Minibinder design against the Alicyclobacillus PepSY domain-containing protein

Target sequence: MNSSVQVSREALRAAFLASREAYTKKLQKYAKCSPSEAKKVIESAHPNMKIDNLELRNIRTNLVYMATAENDDNRFLVVIDAGNAKVLLDRPLPTHHERVFAGG

Starting binder: SPLLSSRERMERYMRRFYRLIKLLNMPKALERAVRRILREFQDQQMAPFLIFAFKIVLKQYPKLYARAVKRVIRILKDYLAAND

All structures and outcomes described here came from model predictions, not from experiments.

Trial 1. According to the prediction, R9T, E11D and F49R together made the binder far worse at holding the target, so the starting design remained the parent sequence. The variant could not be placed reliably. In the parent, binder R9 formed a salt bridge with target E55, and binder F49 lay against target A15 and F16. Losing that bridge or burying a charge could have been responsible.

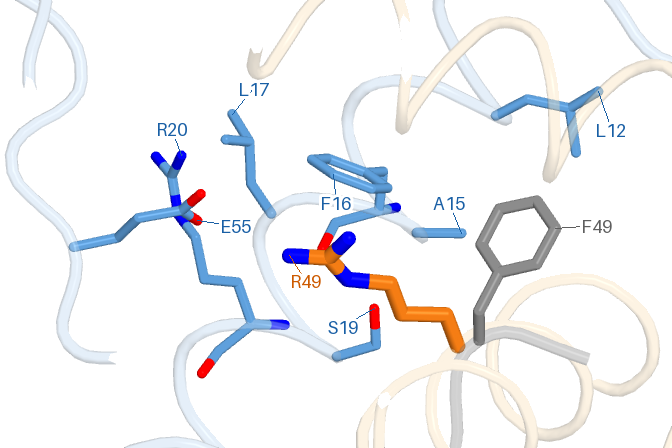
F49R overlaid on the parent's pose near target A15 and F16, with the old side chain gray, the new one orange and target residues blue. Only one of the repeated predictions is pictured each time, with dashes for its possible hydrogen bonds; the description keeps to bonds found in a majority of the models.

Trial 2. The predicted binding outlook for S1E was neutral, and the change was not kept. Binder S1 had hydrogen-bonded to target R91, whereas the glutamate only grazed target R60, forming no salt bridge.

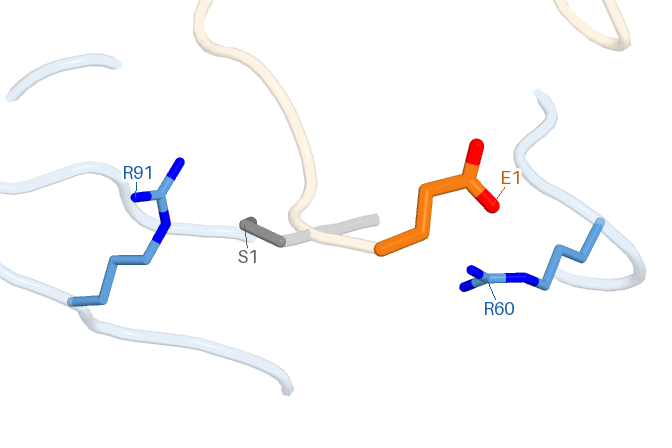
S1E beside target R60 and R91.

Trial 3. The S1A variant's modelled engagement with the target remained steady, and the parent sequence stood. Alanine made no lasting contact, and binder Y18 lost its contacts with target R9. With trial 2, this suggested that the serine's hydrogen bond was dispensable.

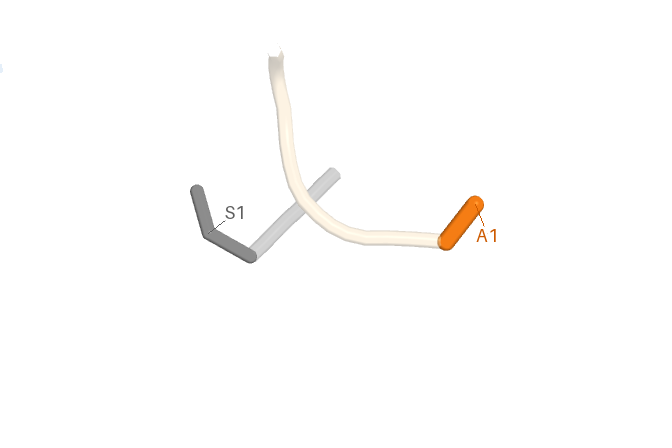
S1A, with the old binder overlaid on the new pose and no target residue near enough to draw.

Trial 4. R9Y with Q45Y was predicted to weaken the binder's hold and was dropped. Binder Y9 rested on target F16 but gave up the bridge to target E55. Binder Y45 hydrogen-bonded to target T24 and E55, replacing glutamine's bonds to S19 and the F16 backbone, while binder S6 lost target R20 and N53. The new contacts apparently did not compensate.

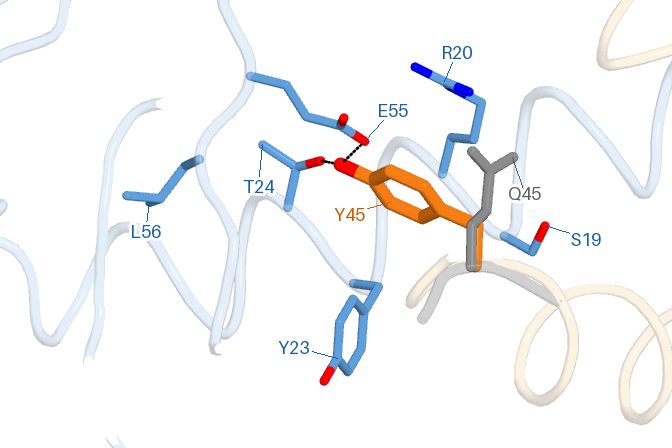
Q45Y near target R20, Y23, T24 and E55, with the old binder overlaid on the new pose.

Trial 5. For L3I, Y18R and P48F, the computed binding outlook was positive, and all three entered the parent sequence. Binder I3 reached beyond target I59 to M66 and L89, and its backbone hydrogen-bonded to target R91. Binder F48 covered target S19, A22 and Y23, where proline had met only S19. Binder R18 lost tyrosine's hydrogen bonds to the target backbone and put a like charge near target R9. Broader nonpolar packing may have outweighed that cost, though no change was tested alone.

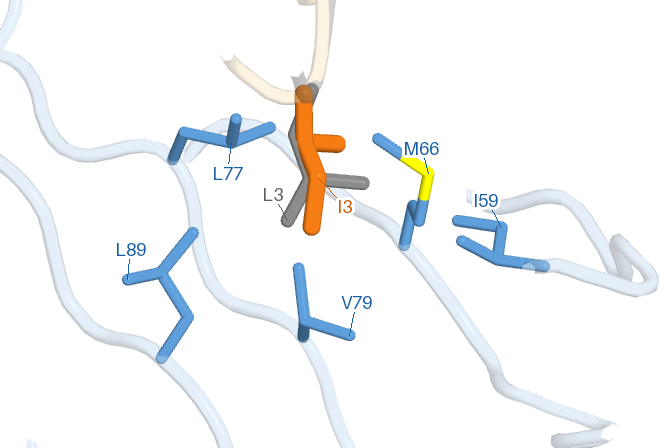
L3I among target I59, M66, L77, V79 and L89.

Trial 6. With F52W, predicted engagement faded, and the change was discarded. Binder F52 had lain along target A15, A18, S19 and A22. Tryptophan lost the A22 contact, and binder I3 lost its bond to target R91. The larger ring probably fitted this run of small helical side chains less well.

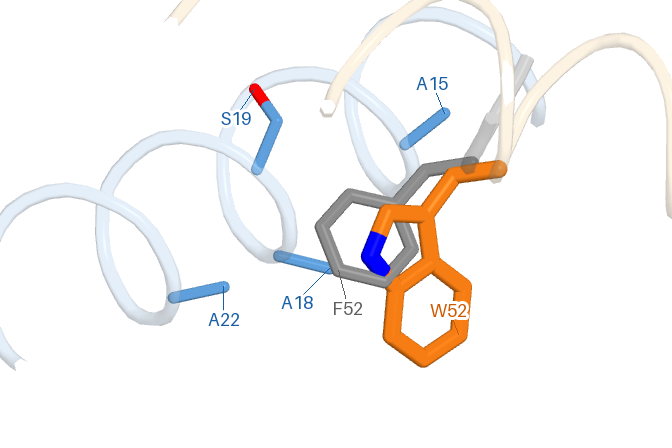
F52W against target A15, A18, S19 and A22.

Trial 7. F49L, Y65L and N83A made the binder far worse at holding the target in the prediction and were not kept. Binder L49 retained target A15 and F16 but no longer reached L12, and binder L65 only brushed target V5, which tyrosine had packed against. Binder N83 had contributed little contact, so the lost aromatic rings seemed the likelier cause.

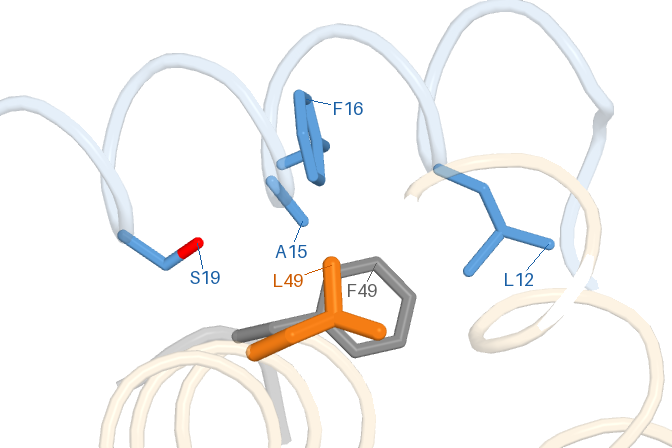
F49L near target L12, A15, F16 and S19.

Trial 8. The modelled binding outlook for F48Y was positive, and it joined the parent sequence. Binder Y48 preserved the ring's contacts with target S19, A22 and Y23 and also reached K26. Its hydroxyl plausibly suited the more polar end of this helical patch.

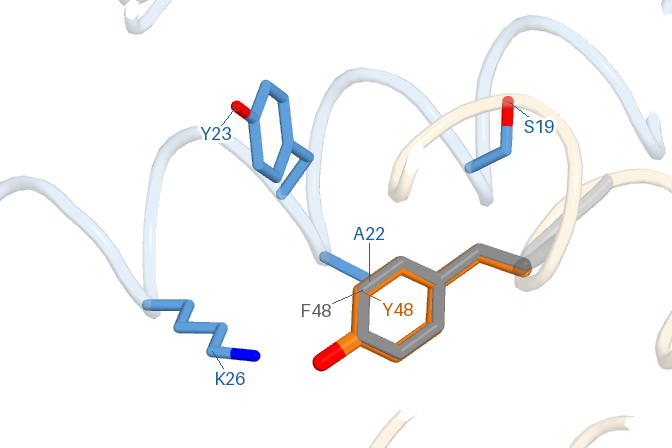
F48Y alongside target S19, A22, Y23 and K26.

Trial 9. With R9E and A53K, expected engagement fell sharply, and the parent sequence was retained. No reliable pose emerged. Binder E9 would have faced a like charge in target E55, and binder K53 would have brought a charge near nonpolar target L12 and A15. Either could have disrupted the interface.

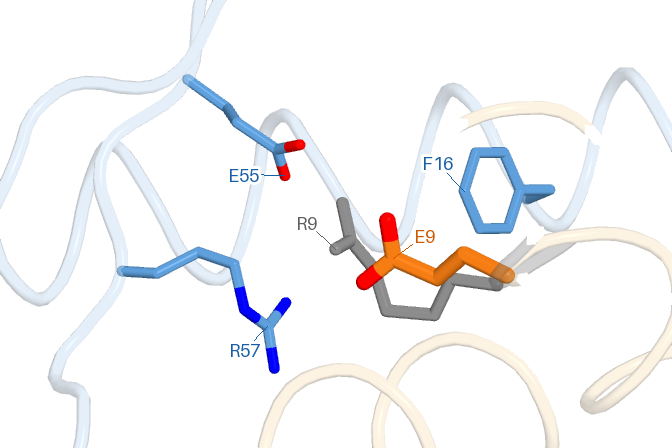
R9E overlaid on the parent's pose near target F16, E55 and R57.

Trial 10. R9H and F49M were predicted to loosen the binder's hold greatly and were set aside. Binder H9 lost the bridge to target E55 and scarcely met target F16. Binder M49 contacted target F16 and S19 but left L12 and A15. The bridge from binder D43 to target R57 also disappeared, suggesting a wider disturbance.

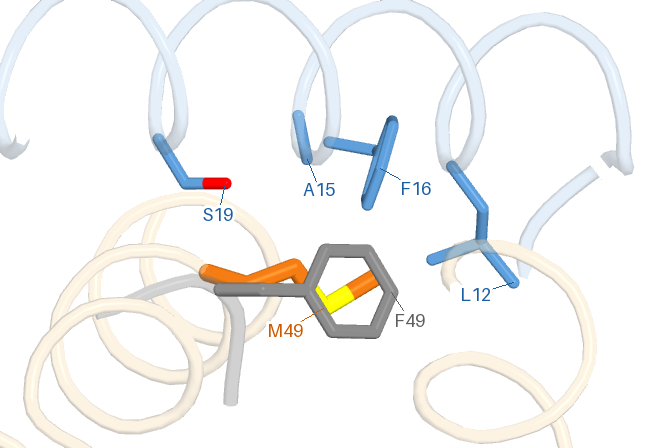
F49M beside target L12, A15, F16 and S19.

Trial 11. E8F, E11D and V57A had a negative predicted binding outlook and went no further. Binder D11 preserved the salt bridge to target R9, and binder F8 found no stable partner. Binder A57 only skimmed target V5, against which valine had packed, so the shortened side chain was a plausible contributor.

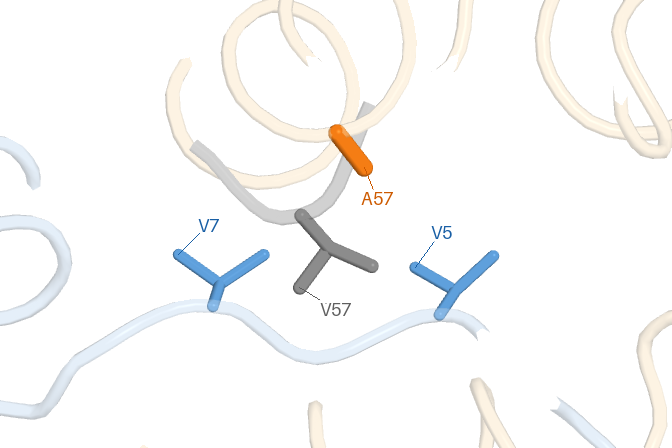
V57A near target V5 and V7.

Trial 12. The Y13K and R18L variant's computed engagement dropped steeply, and it was rejected. Binder K13 still met target F16, while binder L18 traded a like-charge approach to target R9 for packing on L12. These local contacts did not explain so large a fall, although binder I3, D43 and Q45 lost polar links elsewhere.

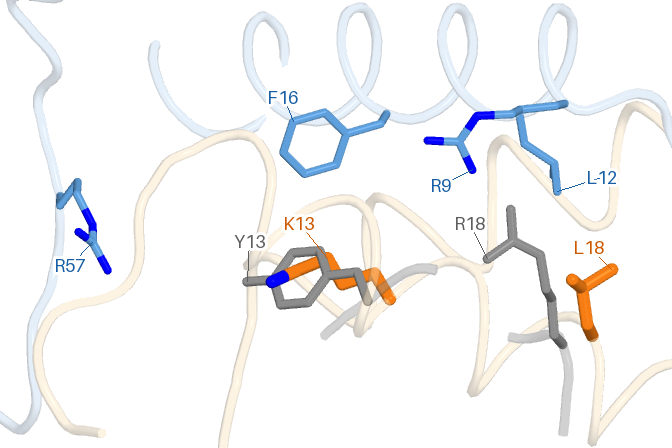
Y13K and R18L with target R9, L12, F16 and R57.

Trial 13. According to the prediction, I3M with N25G made the binder worse at holding the target, so neither was kept. Binder M3 retained target M66 but lost I59 and the backbone bond to target R91. Branched isoleucine may have fitted better, though flexibility from glycine at binder position 25, previously a marginal contact, could also have mattered.

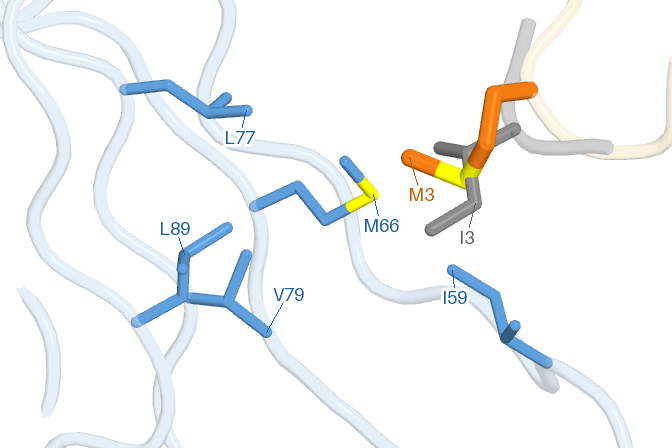
I3M among target I59, M66, L77, V79 and L89.

Trial 14. The computed binding outlook for L4I was negative, and leucine stayed. Both side chains only grazed target M66 and L77, with isoleucine also brushing R91. Binder V57 lost its packing on target V5, but the local contacts offered no clear explanation.

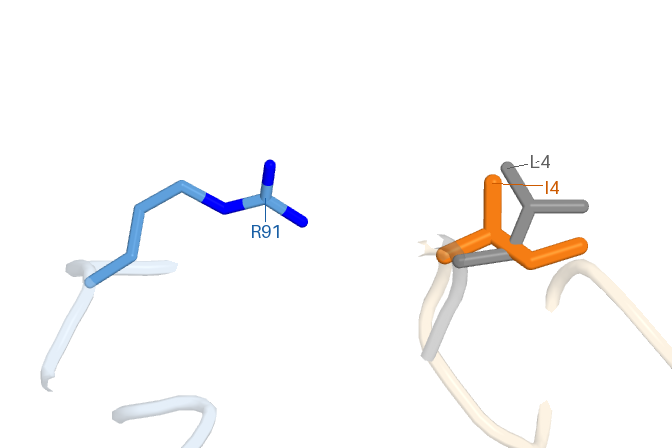
L4I beside target R91.

Trial 15. With F17Q and F52L, predicted engagement weakened greatly, and both were discarded. The variant had no dependable pose. Binder F17 had covered target V7 and L12, and binder F52 the target helix from A15 to A22. A polar glutamine and a smaller leucine presumably could not replace those rings.

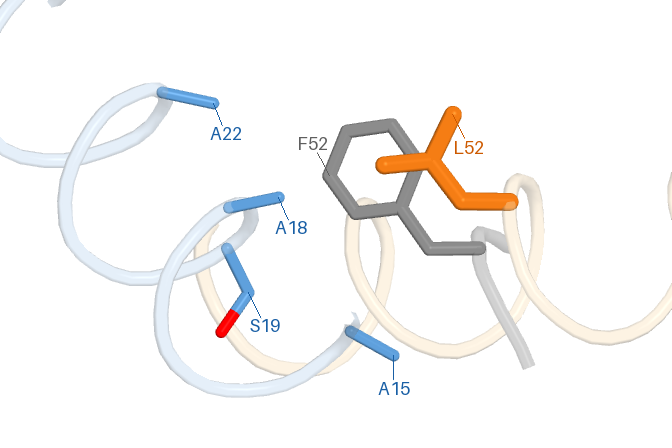
F52L overlaid on the parent's pose near target A15, A18, S19 and A22.

Trial 16. I21A, F49L and Y65F were predicted to leave the binder far worse at holding the target and were dropped. The variant's placement was uncertain. In the parent sequence, binder I21 and Y65 both contacted target V5, so trimming them may have hurt. Like every other variant replacing binder F49, this one fared very poorly, but none isolated that position.

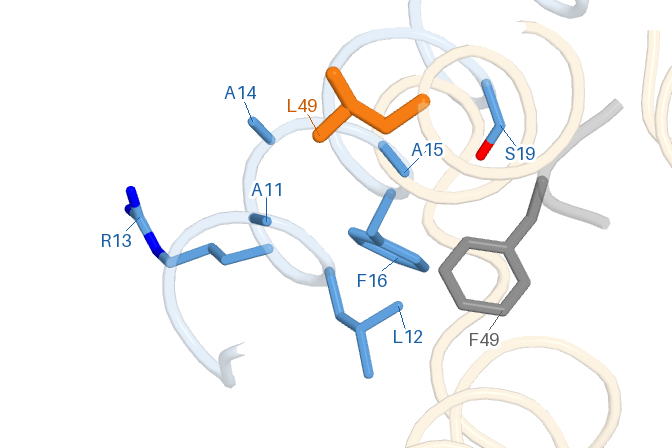
F49L overlaid on the parent's pose near target L12, A15 and F16.

Trial 17. For L4E, I21R and L64M, the modelled binding outlook was neutral, leaving the parent sequence unchanged. Binder R21 lay against target V5 as isoleucine had, probably through its aliphatic stem. Binder E4 remained peripheral, and position 64 made no lasting target contact before or after.

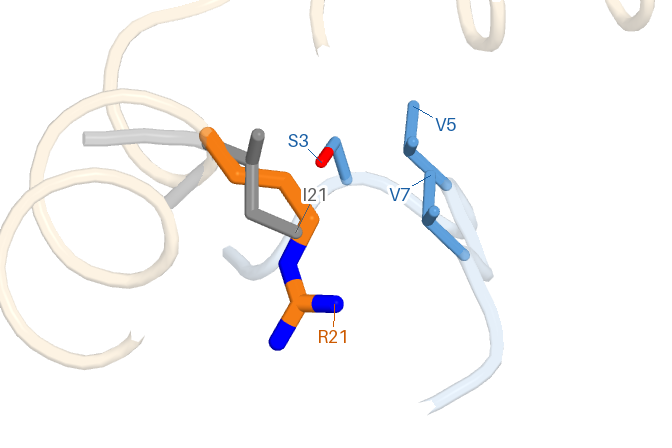
I21R near target S3, V5 and V7.

Trial 18. The R7E and K55E variant's predicted engagement intensified, and both changes were kept. Binder R7 had sat near the like charge of target R75, whereas the glutamate formed salt bridges with target R75 and R99. Binder E8 also gained a bridge to target R91. Binder position 55 made no steady contact either way, so R7E was the likelier contributor, though it was not tested alone.

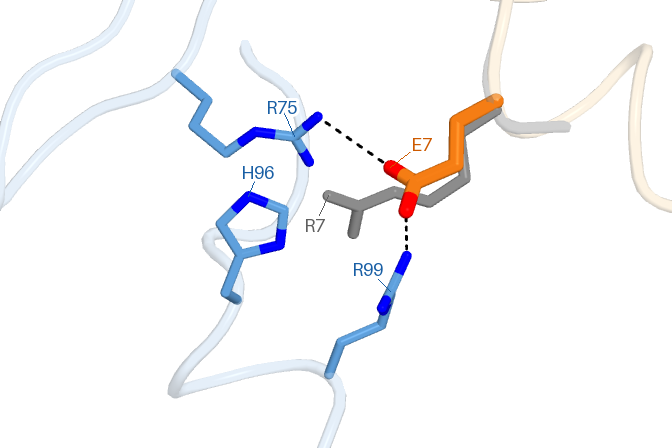
R7E with target R75, H96 and R99.

The best design carried L3I, R7E, Y18R, P48Y and K55E and was predicted to bind far better than the start.

Final binder: SPILSSEERMERYMRRFRRLIKLLNMPKALERAVRRILREFQDQQMAYFLIFAFEIVLKQYPKLYARAVKRVIRILKDYLAAND

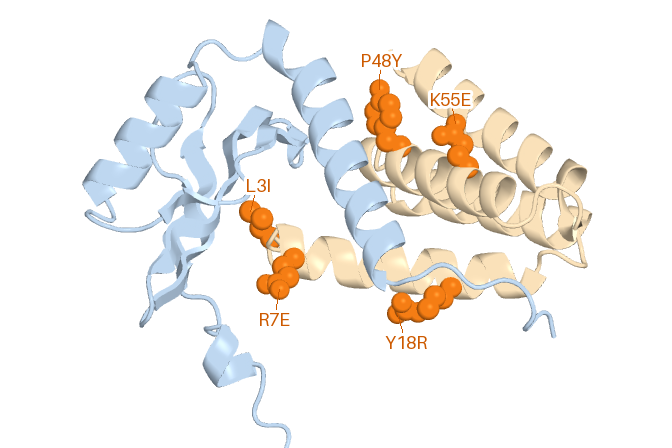
The final complex, with the target pale blue, the binder pale orange and side chains that differ from the start as orange spheres.

Overall, the predictions favored aromatic coverage of the target helix from L12 to Y23: tyrosine at binder position 48, phenylalanine at 52 and, judging from combined changes, phenylalanine at 17 and 49 and perhaps tyrosine at 13. The favored design also set binder I3 against target I59, M66 and L89, and binder V57 and Y65 against target V5. Its charges paired binder R9 with target E55, binder E7 with target R75 and R99, and binder D43 with target R57.

Binder position 1 tolerated both substitutions tried, and position 21 accepted arginine. The predictions argued against tryptophan at binder position 52 and isoleucine at 4. Less directly, they argued against removing the positive charge at binder position 9, shortening V57, or replacing the central phenylalanines with nonaromatic side chains.